# Antibody variants against an Acinetobacter DUF1496 protein

The binder covers a surface of β-strands and adjoining loops on a DUF1496 domain-containing protein from Acinetobacter. This surface mixes basic, polar and hydrophobic side chains, and both chains of the binder, an antibody Fv, reach it. All structures and effects on binding described here are computed, not measured.

Target sequence: MMLGLIIFSPMAHAKNETWLAGTRYKGQLTIPMGNQTLLWKCNGSVCRVSGSFTHTLSLEACQALVKRTGPLRFFKNTQGKIWTYNSKELAECNKTAR

Starting Fv: VH: QVQLVQSGAEVKKPGASVKVSCKAFGYTFTYNNNHWVRQAPGQGLEWVGWIYLGNGETNYAQKFQGRVTMTRDTSISTAYMELSRLRSDDTAVYYCARPSEEEEALDIWGQGTMVTVSS VL: DIQMTQSPSSVSASVGDRVTIACRASESVFVLLNWYQQRPGKAPQLLIYAATFRESGVPSRFSGSGSGTDFTLTINSLQPEDFATYYCQQSLGKKPTFGGGTKLEIK

Computed backbone of the complex, before any changes:
Amino acid sequence: MMLGLIIFSPMAHAKNETWLAGTRYKGQLTIPMGNQTLLWKCNGSVCRVSGSFTHTLSLEACQALVKRTGPLRFFKNTQGKIWTYNSKELAECNKTAR
Amino acid sequence: QVQLVQSGAEVKKPGASVKVSCKAFGYTFTYNNNHWVRQAPGQGLEWVGWIYLGNGETNYAQKFQGRVTMTRDTSISTAYMELSRLRSDDTAVYYCARPSEEEEALDIWGQGTMVTVSS
Amino acid sequence: DIQMTQSPSSVSASVGDRVTIACRASESVFVLLNWYQQRPGKAPQLLIYAATFRESGVPSRFSGSGSGTDFTLTINSLQPEDFATYYCQQSLGKKPTFGGGTKLEIK
């Protein structure tokens, strides 16, 4: 009986964080970012992606997403970081929106 | 499929402390927040706090600051909540809960641990 | 902190009725609003996430609507198993908060 695994992750296999984005886009989006490819799942209200991220928010990821979805209403993680209409970061991200 | 199994019911006197455990079973290990939510008899749900399982960072409701400590032991897939200086109004069922891949929505809940604080 | 206000606090209804439960946030939470059902003696269960999306296995008689500050859970054609307490919960901020609950009782 296996009792459990101590995960010394090869970082490519562990999910460390999830980002959520407010958008009306619906579908899946495969978006390269650095050495990773992000698979965003979008349901018409929220896009989400999980992966080996820090819990900071990535302007690069946001900008890559908005080029496909159009402007975001918000961009957040699961640890309390959020960009909304008040945020310089979201405003900067949305400047590159389609 | 993830299951969360909590430690058994506790009876405590005012002034004591209680430590509730929440062990995850039946899944590939996933780093996420583990939430604690309590419910006094006949009352609503009250968020106590979360611990990020990846690095142990915590975030507590202000009402519990200074009395609650959340920890985890990743080697046994277990989160803990310790509440100190117990009073009778801490009598409640204490739940652990986590988001799944849908995140933020708490779709995985433990069975609850009844903590009774009485003289 | 974001306050969530539910109304009514309780409602009596009959099998087959349509029931509507309201939830109001003290500031905009966009669509980051979830609904939970709690049957007596059981842990809560997720019903609706992101304001309008049913969790897997939730019957289509449950629907959510709203965005911003005002949200509604509707149960069409109430069934015996739907007599429970319902909670809304915002997940926008660092500290999630729950509404006070709405107890749905059989008439």
């Amino acid at each position: 009986m296996m009792l459990g695994l101590i995960i010394f992750s090869p970082m490519a296999h562990a999910k460390n964080e999830t980002w959520l984005a407010g958008t009306r886009y619906k579908g899946q989006l495969t978006i390269p970012m650095g050495n990773q490819t992000l698979l965003w799942k979008c349901n018409g209200s929220v896009c989400r992606v999980s992966g080996s991220f820090t819990h900071t928010l990535s302007l690069e990821a946001c900008q890559a997403l908005v080029k496909r979805t159009g402007p975001l209403r918000f961009f957040k993680n699961t640890q309390g970081k959020i960009w909304t209409y008040n945020s310089k970061e979201l405003a900067e991200c949305n400047k590159t929106a389609r | 499929q993830v299951q969360l199994v909590q430690s058994g019911a506790e009876v405590k006197k005012p002034g004591a402390s209680v430590k509730v455990s929440c062990k995850a079973f039946g899944y590939t290990f996933t780093y996420n927040n583990n939430h604690w939510v309590r419910q006094a008899p006949g009352q609503g749900l009250e968020w106590v706090g979360w611990i990020y399982l990846g690095n142990g960072e915590t975030n507590y409701a202000q009402k519990f600051q200074g009395r609650v400590t959340m920890t985890r032991d990743t080697s046994i897939s277990t989160a803990y909540m310790e509440l100190s200086r117990l009073r009778s109004d801490d009598t409640a069922v204490y739940y652990c809960a986590r988001p799944s891949e849908e995140e933020e929505a708490l779709d995985i809940w433990g069975q609850g641990t009844m903590v009774t604080v009485s003289s | 902190d974001i306050q969530m206000t539910q109304s009514p606090s309780s409602v009596s209804a009959s099998v087959g009725d349509r029931v509507t439960i309201a939830c109001r946030a003290s500031e905009s939470v966009f669509v980051l609003l979830n609904w939970y059902q709690q049957r007596p003696g059981k842990a809560p269960q997720l019903l609706i996430y992101a304001a309008t999306f049913r969790e897997s296995g939730v019957p289509s008689r449950f629907s959510g609507s709203g965005s911003g500050t005002d949200f509604t859970l509707t149960i069409n054609s109430l069934q015996p198993e739907d007599f429970a307490t319902y909670y809304c919960q915002q997940s926008l901020g660092k500290k999630p908060t729950f509404g006070g609950g709405t107890k749905l009782e059989i008439k």

Binder residues carry H: for the heavy chain or L: for the light chain, and target residues have no prefix. Numbering is sequential along each chain and follows no antibody scheme. Each design is made from and compared with the template, the best design so far.

At the start, the first two heavy-chain CDR loops meet Asn16, Thr78 and Gln79, while glutamates in CDR-H3 reach Leu20, Arg48 and Lys76. The light chain covers Phe74, Lys76, Ile82, Thr84 and Tyr85, and also touches Asn43, Ser45 and Gly80.

## The Phe74 patch and the Gln79 loop

L:Leu92→Phe gives a predicted gain. The CDR-L3 leucine rests against Ile82 alone, whereas phenylalanine reaches Phe74, Lys76, Ile82 and Thr84, and its backbone hydrogen-bonds to Lys76. The broad ring probably covers this patch better, enough to offset the loss of the salt bridge between H:Glu104 and Lys76. This design becomes the template.

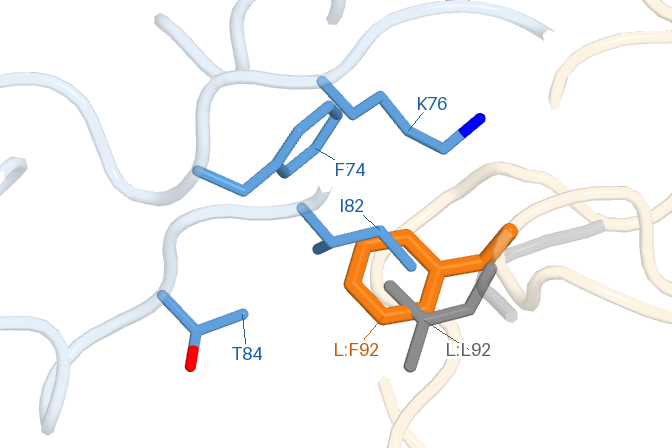
L:Leu92→Phe, with the old side chain in gray, the new one in orange, and target residues Phe74, Lys76, Ile82 and Thr84 in blue. The close-ups each come from a single predicted structure, whose polar contacts are dashed; the description keeps to bonds found in a majority of the models.

H:Glu57→Lys is predicted to be strongly beneficial. The CDR-H2 glutamate only grazes His55 and Gln79, but lysine hydrogen-bonds to the Gln79 backbone, and the salt bridge from H:Glu104 to Lys76 returns. Lysine can donate a hydrogen bond to a backbone carbonyl, which a carboxylate cannot, and this may be why it suits the loop. The substitution is carried forward.

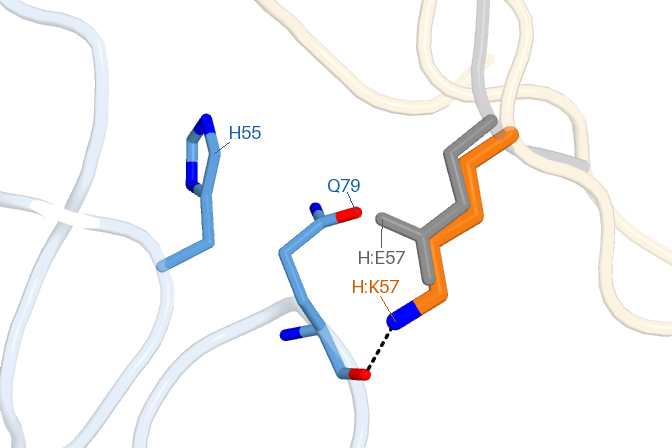
H:Glu57→Lys beside target residues His55 and Gln79.

L:Phe30→Asn brings a large predicted loss. In CDR-L1, the ring lies against Arg73, Phe74 and Tyr85. Asparagine keeps the first two and hydrogen-bonds to Arg73, but gives up Tyr85, while L:Phe92 loses its packing against Lys76. A neutral hydrogen bond seems too little compensation for the aromatic surface removed, and the template is unchanged.

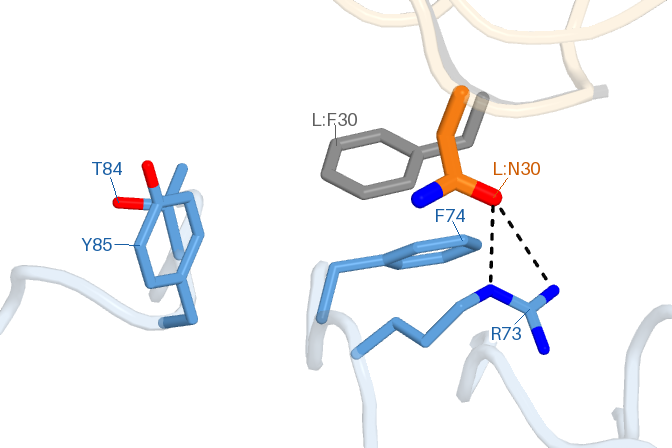
L:Phe30→Asn with target residues Arg73, Phe74, Thr84 and Tyr85.

H:Asn33→Tyr is predicted to be strongly deleterious. This CDR-H1 asparagine hydrogen-bonds to the Thr78 backbone and to Gln79. The tyrosine design cannot be placed reliably on the target, so its contacts are unknown. A bulky ring may simply not fit where the short amide meets the loop.

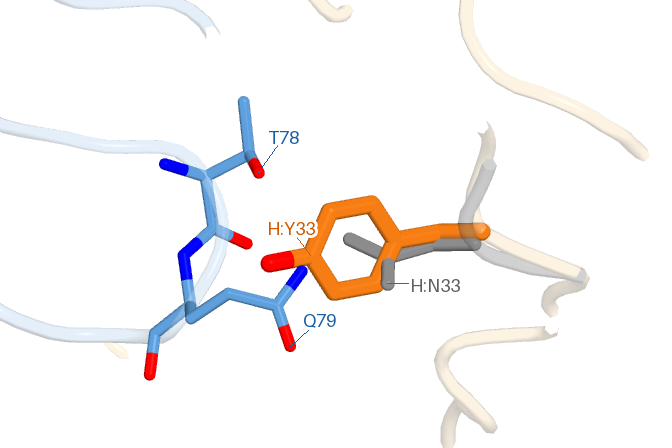
H:Asn33→Tyr laid onto the earlier design's pose, with target residues Thr78 and Gln79.

## The heavy-chain loops

For H:Glu104→Lys, the outcome is a predicted loss. The CDR-H3 glutamate forms a salt bridge with Lys76, while lysine finds no stable partner. The binder shifts, and the backbone of H:Glu102 loses its hydrogen bond to Arg48. Putting a positive charge near Lys76 plausibly turns attraction into repulsion.

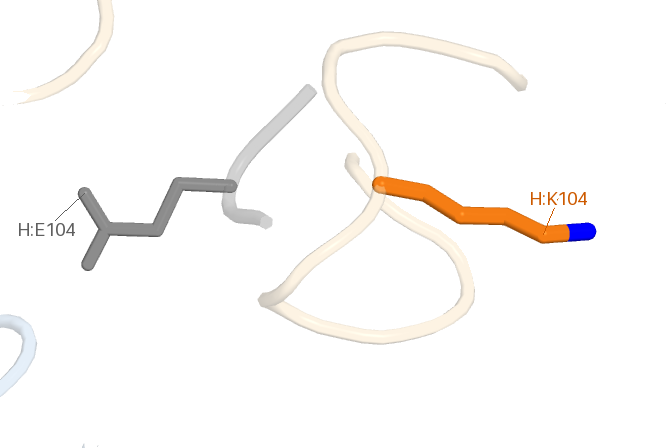
H:Glu104→Lys with the old binder laid onto the new pose and no target residue close enough to draw.

A large predicted loss follows H:Tyr52→Leu. The CDR-H2 tyrosine hydrogen-bonds to the Asn16 backbone and lies against His55 and Gln79, and leucine retains only the Gln79 contact. Hydrogen bonds also disappear between H:Asn33 and Gln79, H:Lys57 and the Gln79 backbone, and the H:Glu102 backbone and Arg48. A branched, purely nonpolar side chain may unsettle these polar surroundings.

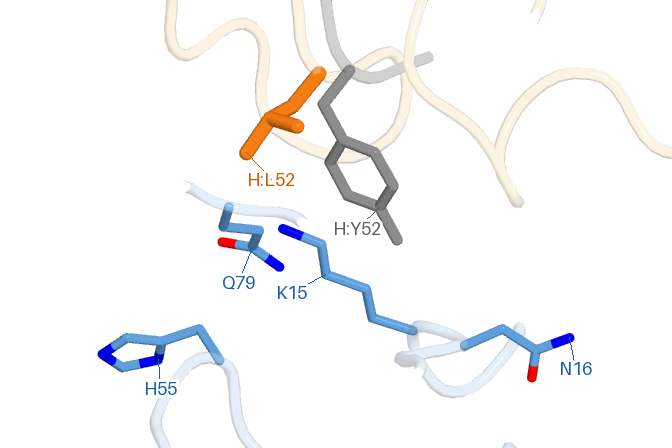
H:Tyr52→Leu among target residues Lys15, Asn16, His55 and Gln79.

H:Thr30→Ile is predicted to be deleterious. Neither residue makes a lasting contact with the target from this CDR-H1 position, so the contacts do not explain the result. The template keeps threonine.

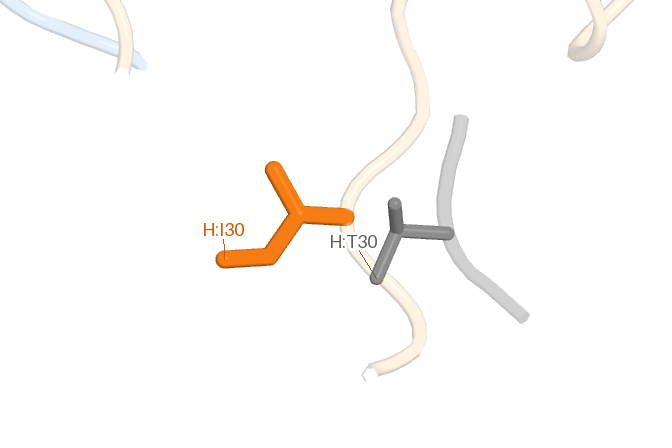
H:Thr30→Ile with the old binder overlaid on the new pose and no target residue near enough to show.

H:Glu102→Asp produces a predicted loss. Both CDR-H3 residues hydrogen-bond to Arg48 through their backbone, but with aspartate the binder shifts, H:Asn33 loses its bond to Gln79, and H:Tyr52 leaves His55. The charge is the same, so side-chain length may influence how the heavy chain sits.

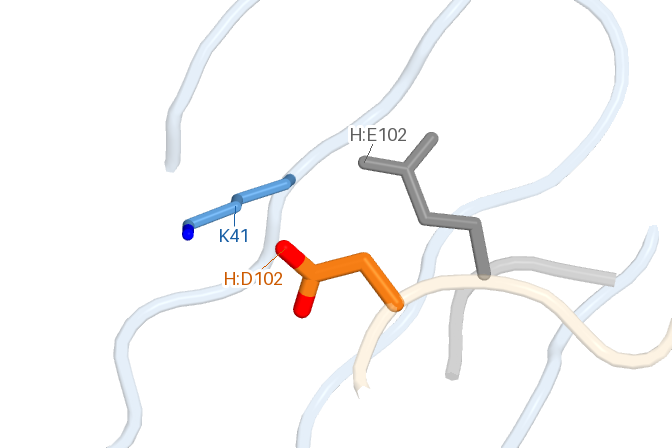
H:Glu102→Asp near target residue Lys41, with the old binder laid onto the new pose.

## Around Gly80, Ile82, His55 and Arg73

L:Lys94→Glu is predicted to be deleterious. Either side chain rests against Gly80 from CDR-L3, but the glutamate design lacks the salt bridge between H:Glu104 and Lys76. The charge reversal may therefore act indirectly, by changing the electrostatics around that pair.

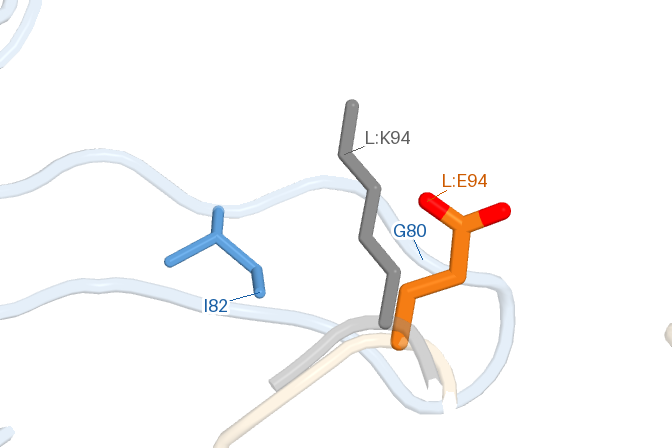
L:Lys94→Glu beside target residues Gly80 and Ile82.

With L:Phe92→Tyr comes a large predicted loss. Tyrosine still touches Phe74 and Ile82 but loses the contacts that phenylalanine makes with Lys76 and Thr84. The only chemical difference is a hydroxyl, which may be hard to accommodate here and may keep the ring from seating fully.

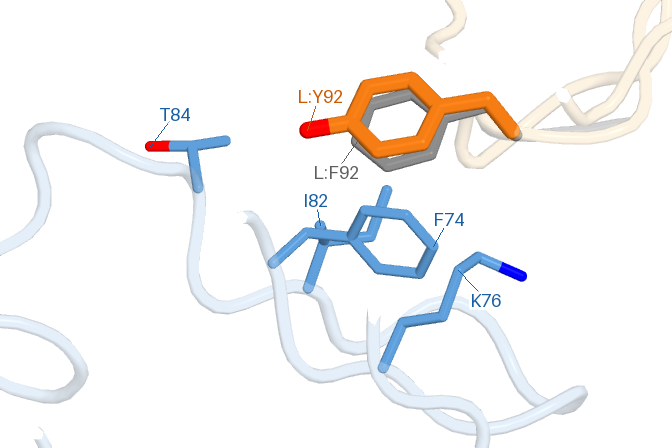
L:Phe92→Tyr with target residues Phe74, Lys76, Ile82 and Thr84.

H:Asn55→Leu results in a predicted loss. The CDR-H2 asparagine only brushes the target's His55, whereas leucine packs against it. That added contact does not account for the outcome, although a polar residue may be better for the shape or solvation of the binder's loop.

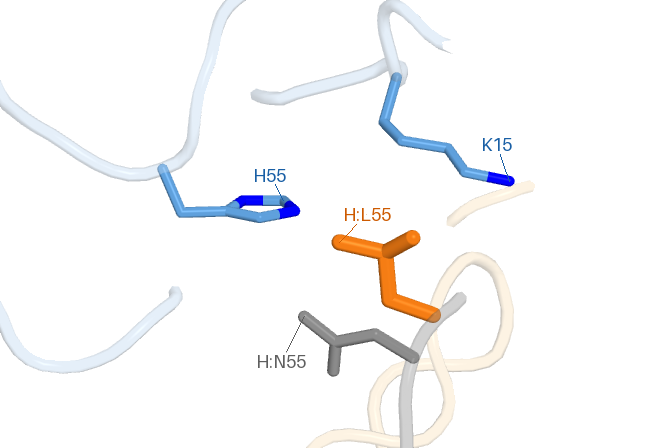
H:Asn55→Leu near target residues Lys15 and His55.

L:Phe30→Asp is predicted to be neutral. Like asparagine at this position, aspartate keeps the contacts with Arg73 and Phe74, loses Tyr85, and costs L:Phe92 its packing against Lys76. It also forms a salt bridge with Arg73, which suggests that a charge pair can make up for the missing ring where a neutral hydrogen bond cannot. The template retains phenylalanine.

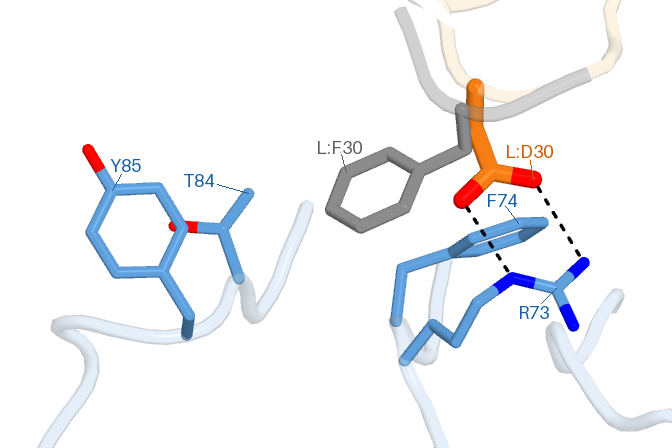
L:Phe30→Asp with target residues Arg73, Phe74, Thr84 and Tyr85.

## The stretch from Lys76 to Gln79

H:Tyr52→Asn is predicted to be beneficial. Asparagine keeps the Gln79 contact but gives up those with Asn16 and His55, and H:Asn33 loses its hydrogen bond to Gln79. Meanwhile, H:Tyr31 gains packing against Lys15, Glu17 and Ser50. Leucine has the same direct contact and fares much worse, so the advantage may lie in a small polar residue that lets H:Tyr31 settle while preserving the H:Lys57 hydrogen bond. This design becomes the template.

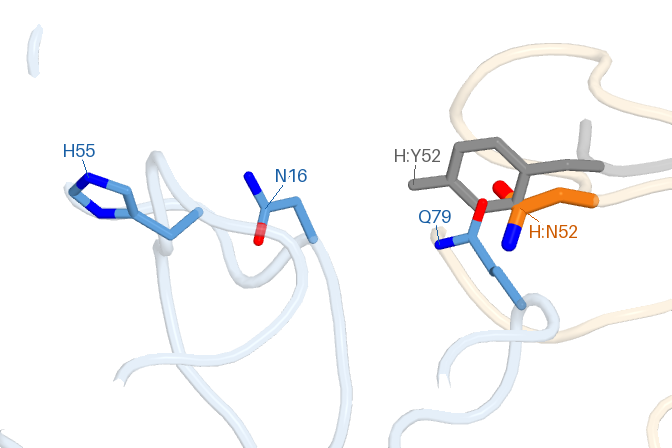
H:Tyr52→Asn among target residues Asn16, His55 and Gln79.

L:Ser91→Tyr gives a predicted loss. The CDR-L3 serine hardly reaches Lys76. Tyrosine hydrogen-bonds to it through the backbone, but H:Tyr31 no longer packs against Ser50. The new bond does not use the ring, whose bulk may instead disturb the fit elsewhere.

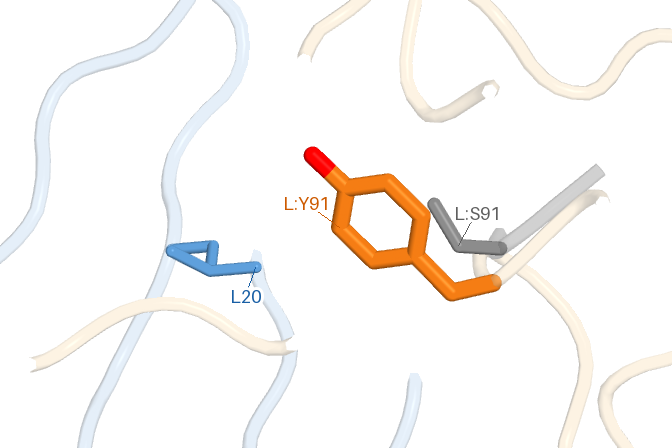
L:Ser91→Tyr near target residue Leu20.

H:Asn33→Asp leads to a large predicted loss. The hydrogen bond to the Thr78 backbone gives way to one with Gln79. H:Tyr31 loses its packing against Lys15, Glu17 and Ser50, although its backbone gains a bond to Asn16 and H:Asn55 gains one to His55. Aspartate lacks the amide's hydrogen-bond donor, which probably matters for holding the Thr78 backbone.

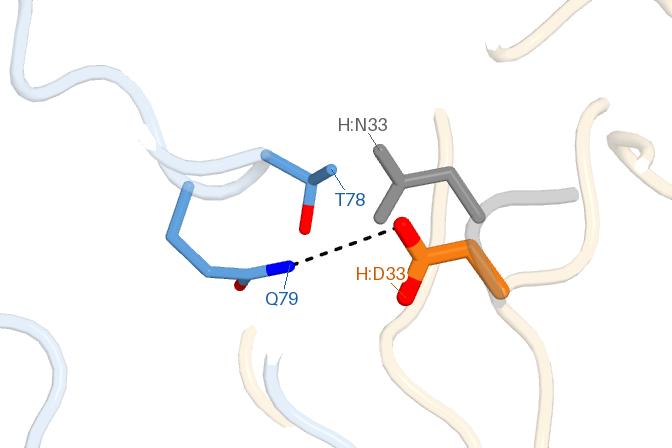
H:Asn33→Asp beside target residues Thr78 and Gln79.

H:Asn33→Gln is predicted to be strongly deleterious. Glutamine preserves the hydrogen bond to the Thr78 backbone, yet H:Tyr31 leaves Glu17 and H:Lys57 loses its bond to the Gln79 backbone. An amide alone appears insufficient, as making the same bond with a longer side chain may displace the neighbouring contacts.

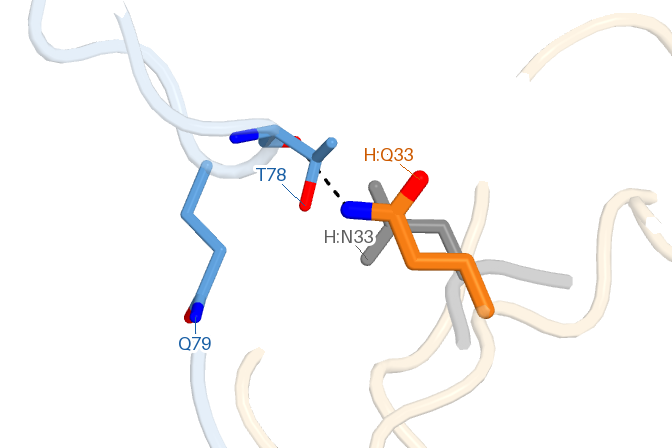
H:Asn33→Gln with target residues Thr78 and Gln79.

## The surface around Asn16 and Ser50

A predicted loss accompanies H:Tyr31→Asp. The CDR-H1 tyrosine lies across Lys15, Asn16, Glu17 and Ser50 and hydrogen-bonds to Ser50. Aspartate touches only Lys15 and Asn16, bonding to the Asn16 backbone, while H:Glu102 gains a salt bridge with Lys41. These polar additions apparently do not replace the reach of the tyrosine.

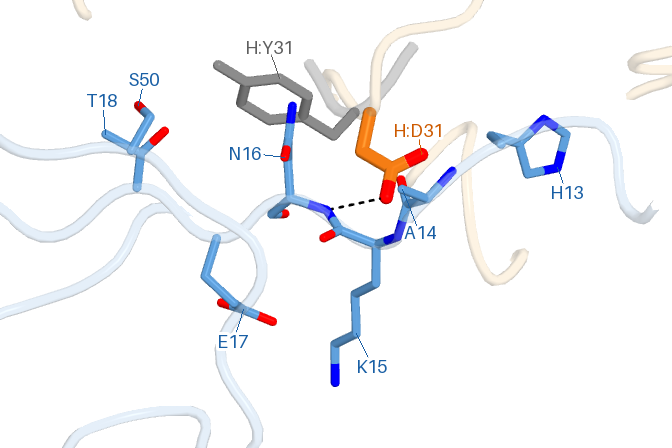
H:Tyr31→Asp with target residues His13 through Thr18 and Ser50.

H:Tyr31→Phe is predicted to be deleterious. Of the tyrosine's contacts, phenylalanine keeps only Lys15, and L:Phe92 also loses touch with Thr84. The hydroxyl's bond to Ser50 probably helps hold the ring along Asn16 and Glu17. The template keeps tyrosine.

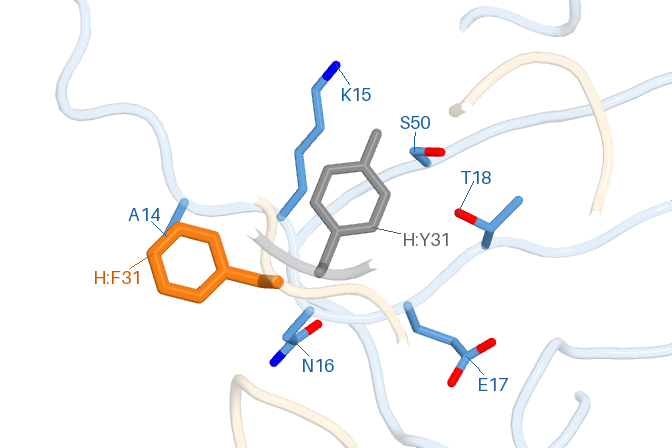
H:Tyr31→Phe with target residues Ala14 through Thr18 and Ser50.

## The whole interface

The best design of the series carries L:Leu92→Phe + H:Glu57→Lys + H:Tyr52→Asn. It shows a large predicted gain over the start, and its interface is modelled with confidence.

Final Fv: VH: QVQLVQSGAEVKKPGASVKVSCKAFGYTFTYNNNHWVRQAPGQGLEWVGWINLGNGKTNYAQKFQGRVTMTRDTSISTAYMELSRLRSDDTAVYYCARPSEEEEALDIWGQGTMVTVSS VL: DIQMTQSPSSVSASVGDRVTIACRASESVFVLLNWYQQRPGKAPQLLIYAATFRESGVPSRFSGSGSGTDFTLTINSLQPEDFATYYCQQSFGKKPTFGGGTKLEIK

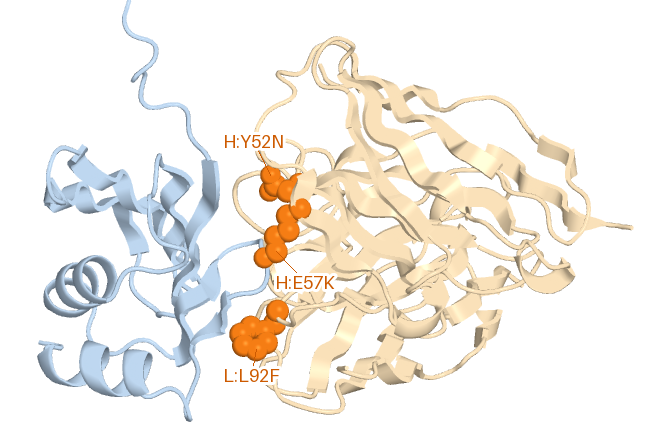
The whole final complex, with the target in pale blue, the binder in pale orange, and side chains that differ from the start as orange spheres.

On the light chain, the predictions favor an aromatic ring without a hydroxyl at L:Phe92, spanning Phe74, Lys76, Ile82 and Thr84. Nearby, L:Phe30 packs against Arg73 and Phe74, and an aspartate that pairs with Arg73 serves about equally well.

On the heavy chain, they favor polar side chains of particular lengths around Thr78 and Gln79. The short amide of H:Asn33 and the long, positively charged H:Lys57 hydrogen-bond to the loop's backbone. H:Asn55 bonds to Gln79, and the small H:Asn52 rests against it, as does H:Trp50, which is not varied here. H:Tyr31 appears to need both its ring and its hydroxyl to cover Lys15 to Glu17 and reach Ser50.

The predictions weigh most heavily against replacing H:Asn33 with tyrosine, aspartate or glutamine, and against H:Leu52, L:Asn30 and L:Tyr92. They also disfavor reversing the charge of H:Glu104 or L:Lys94, shortening H:Glu102, and introducing H:Ile30, H:Leu55 or L:Tyr91. Overall, they favor side chains that fit alongside the surrounding contacts, since a new local contact often comes with a predicted loss for the design as a whole.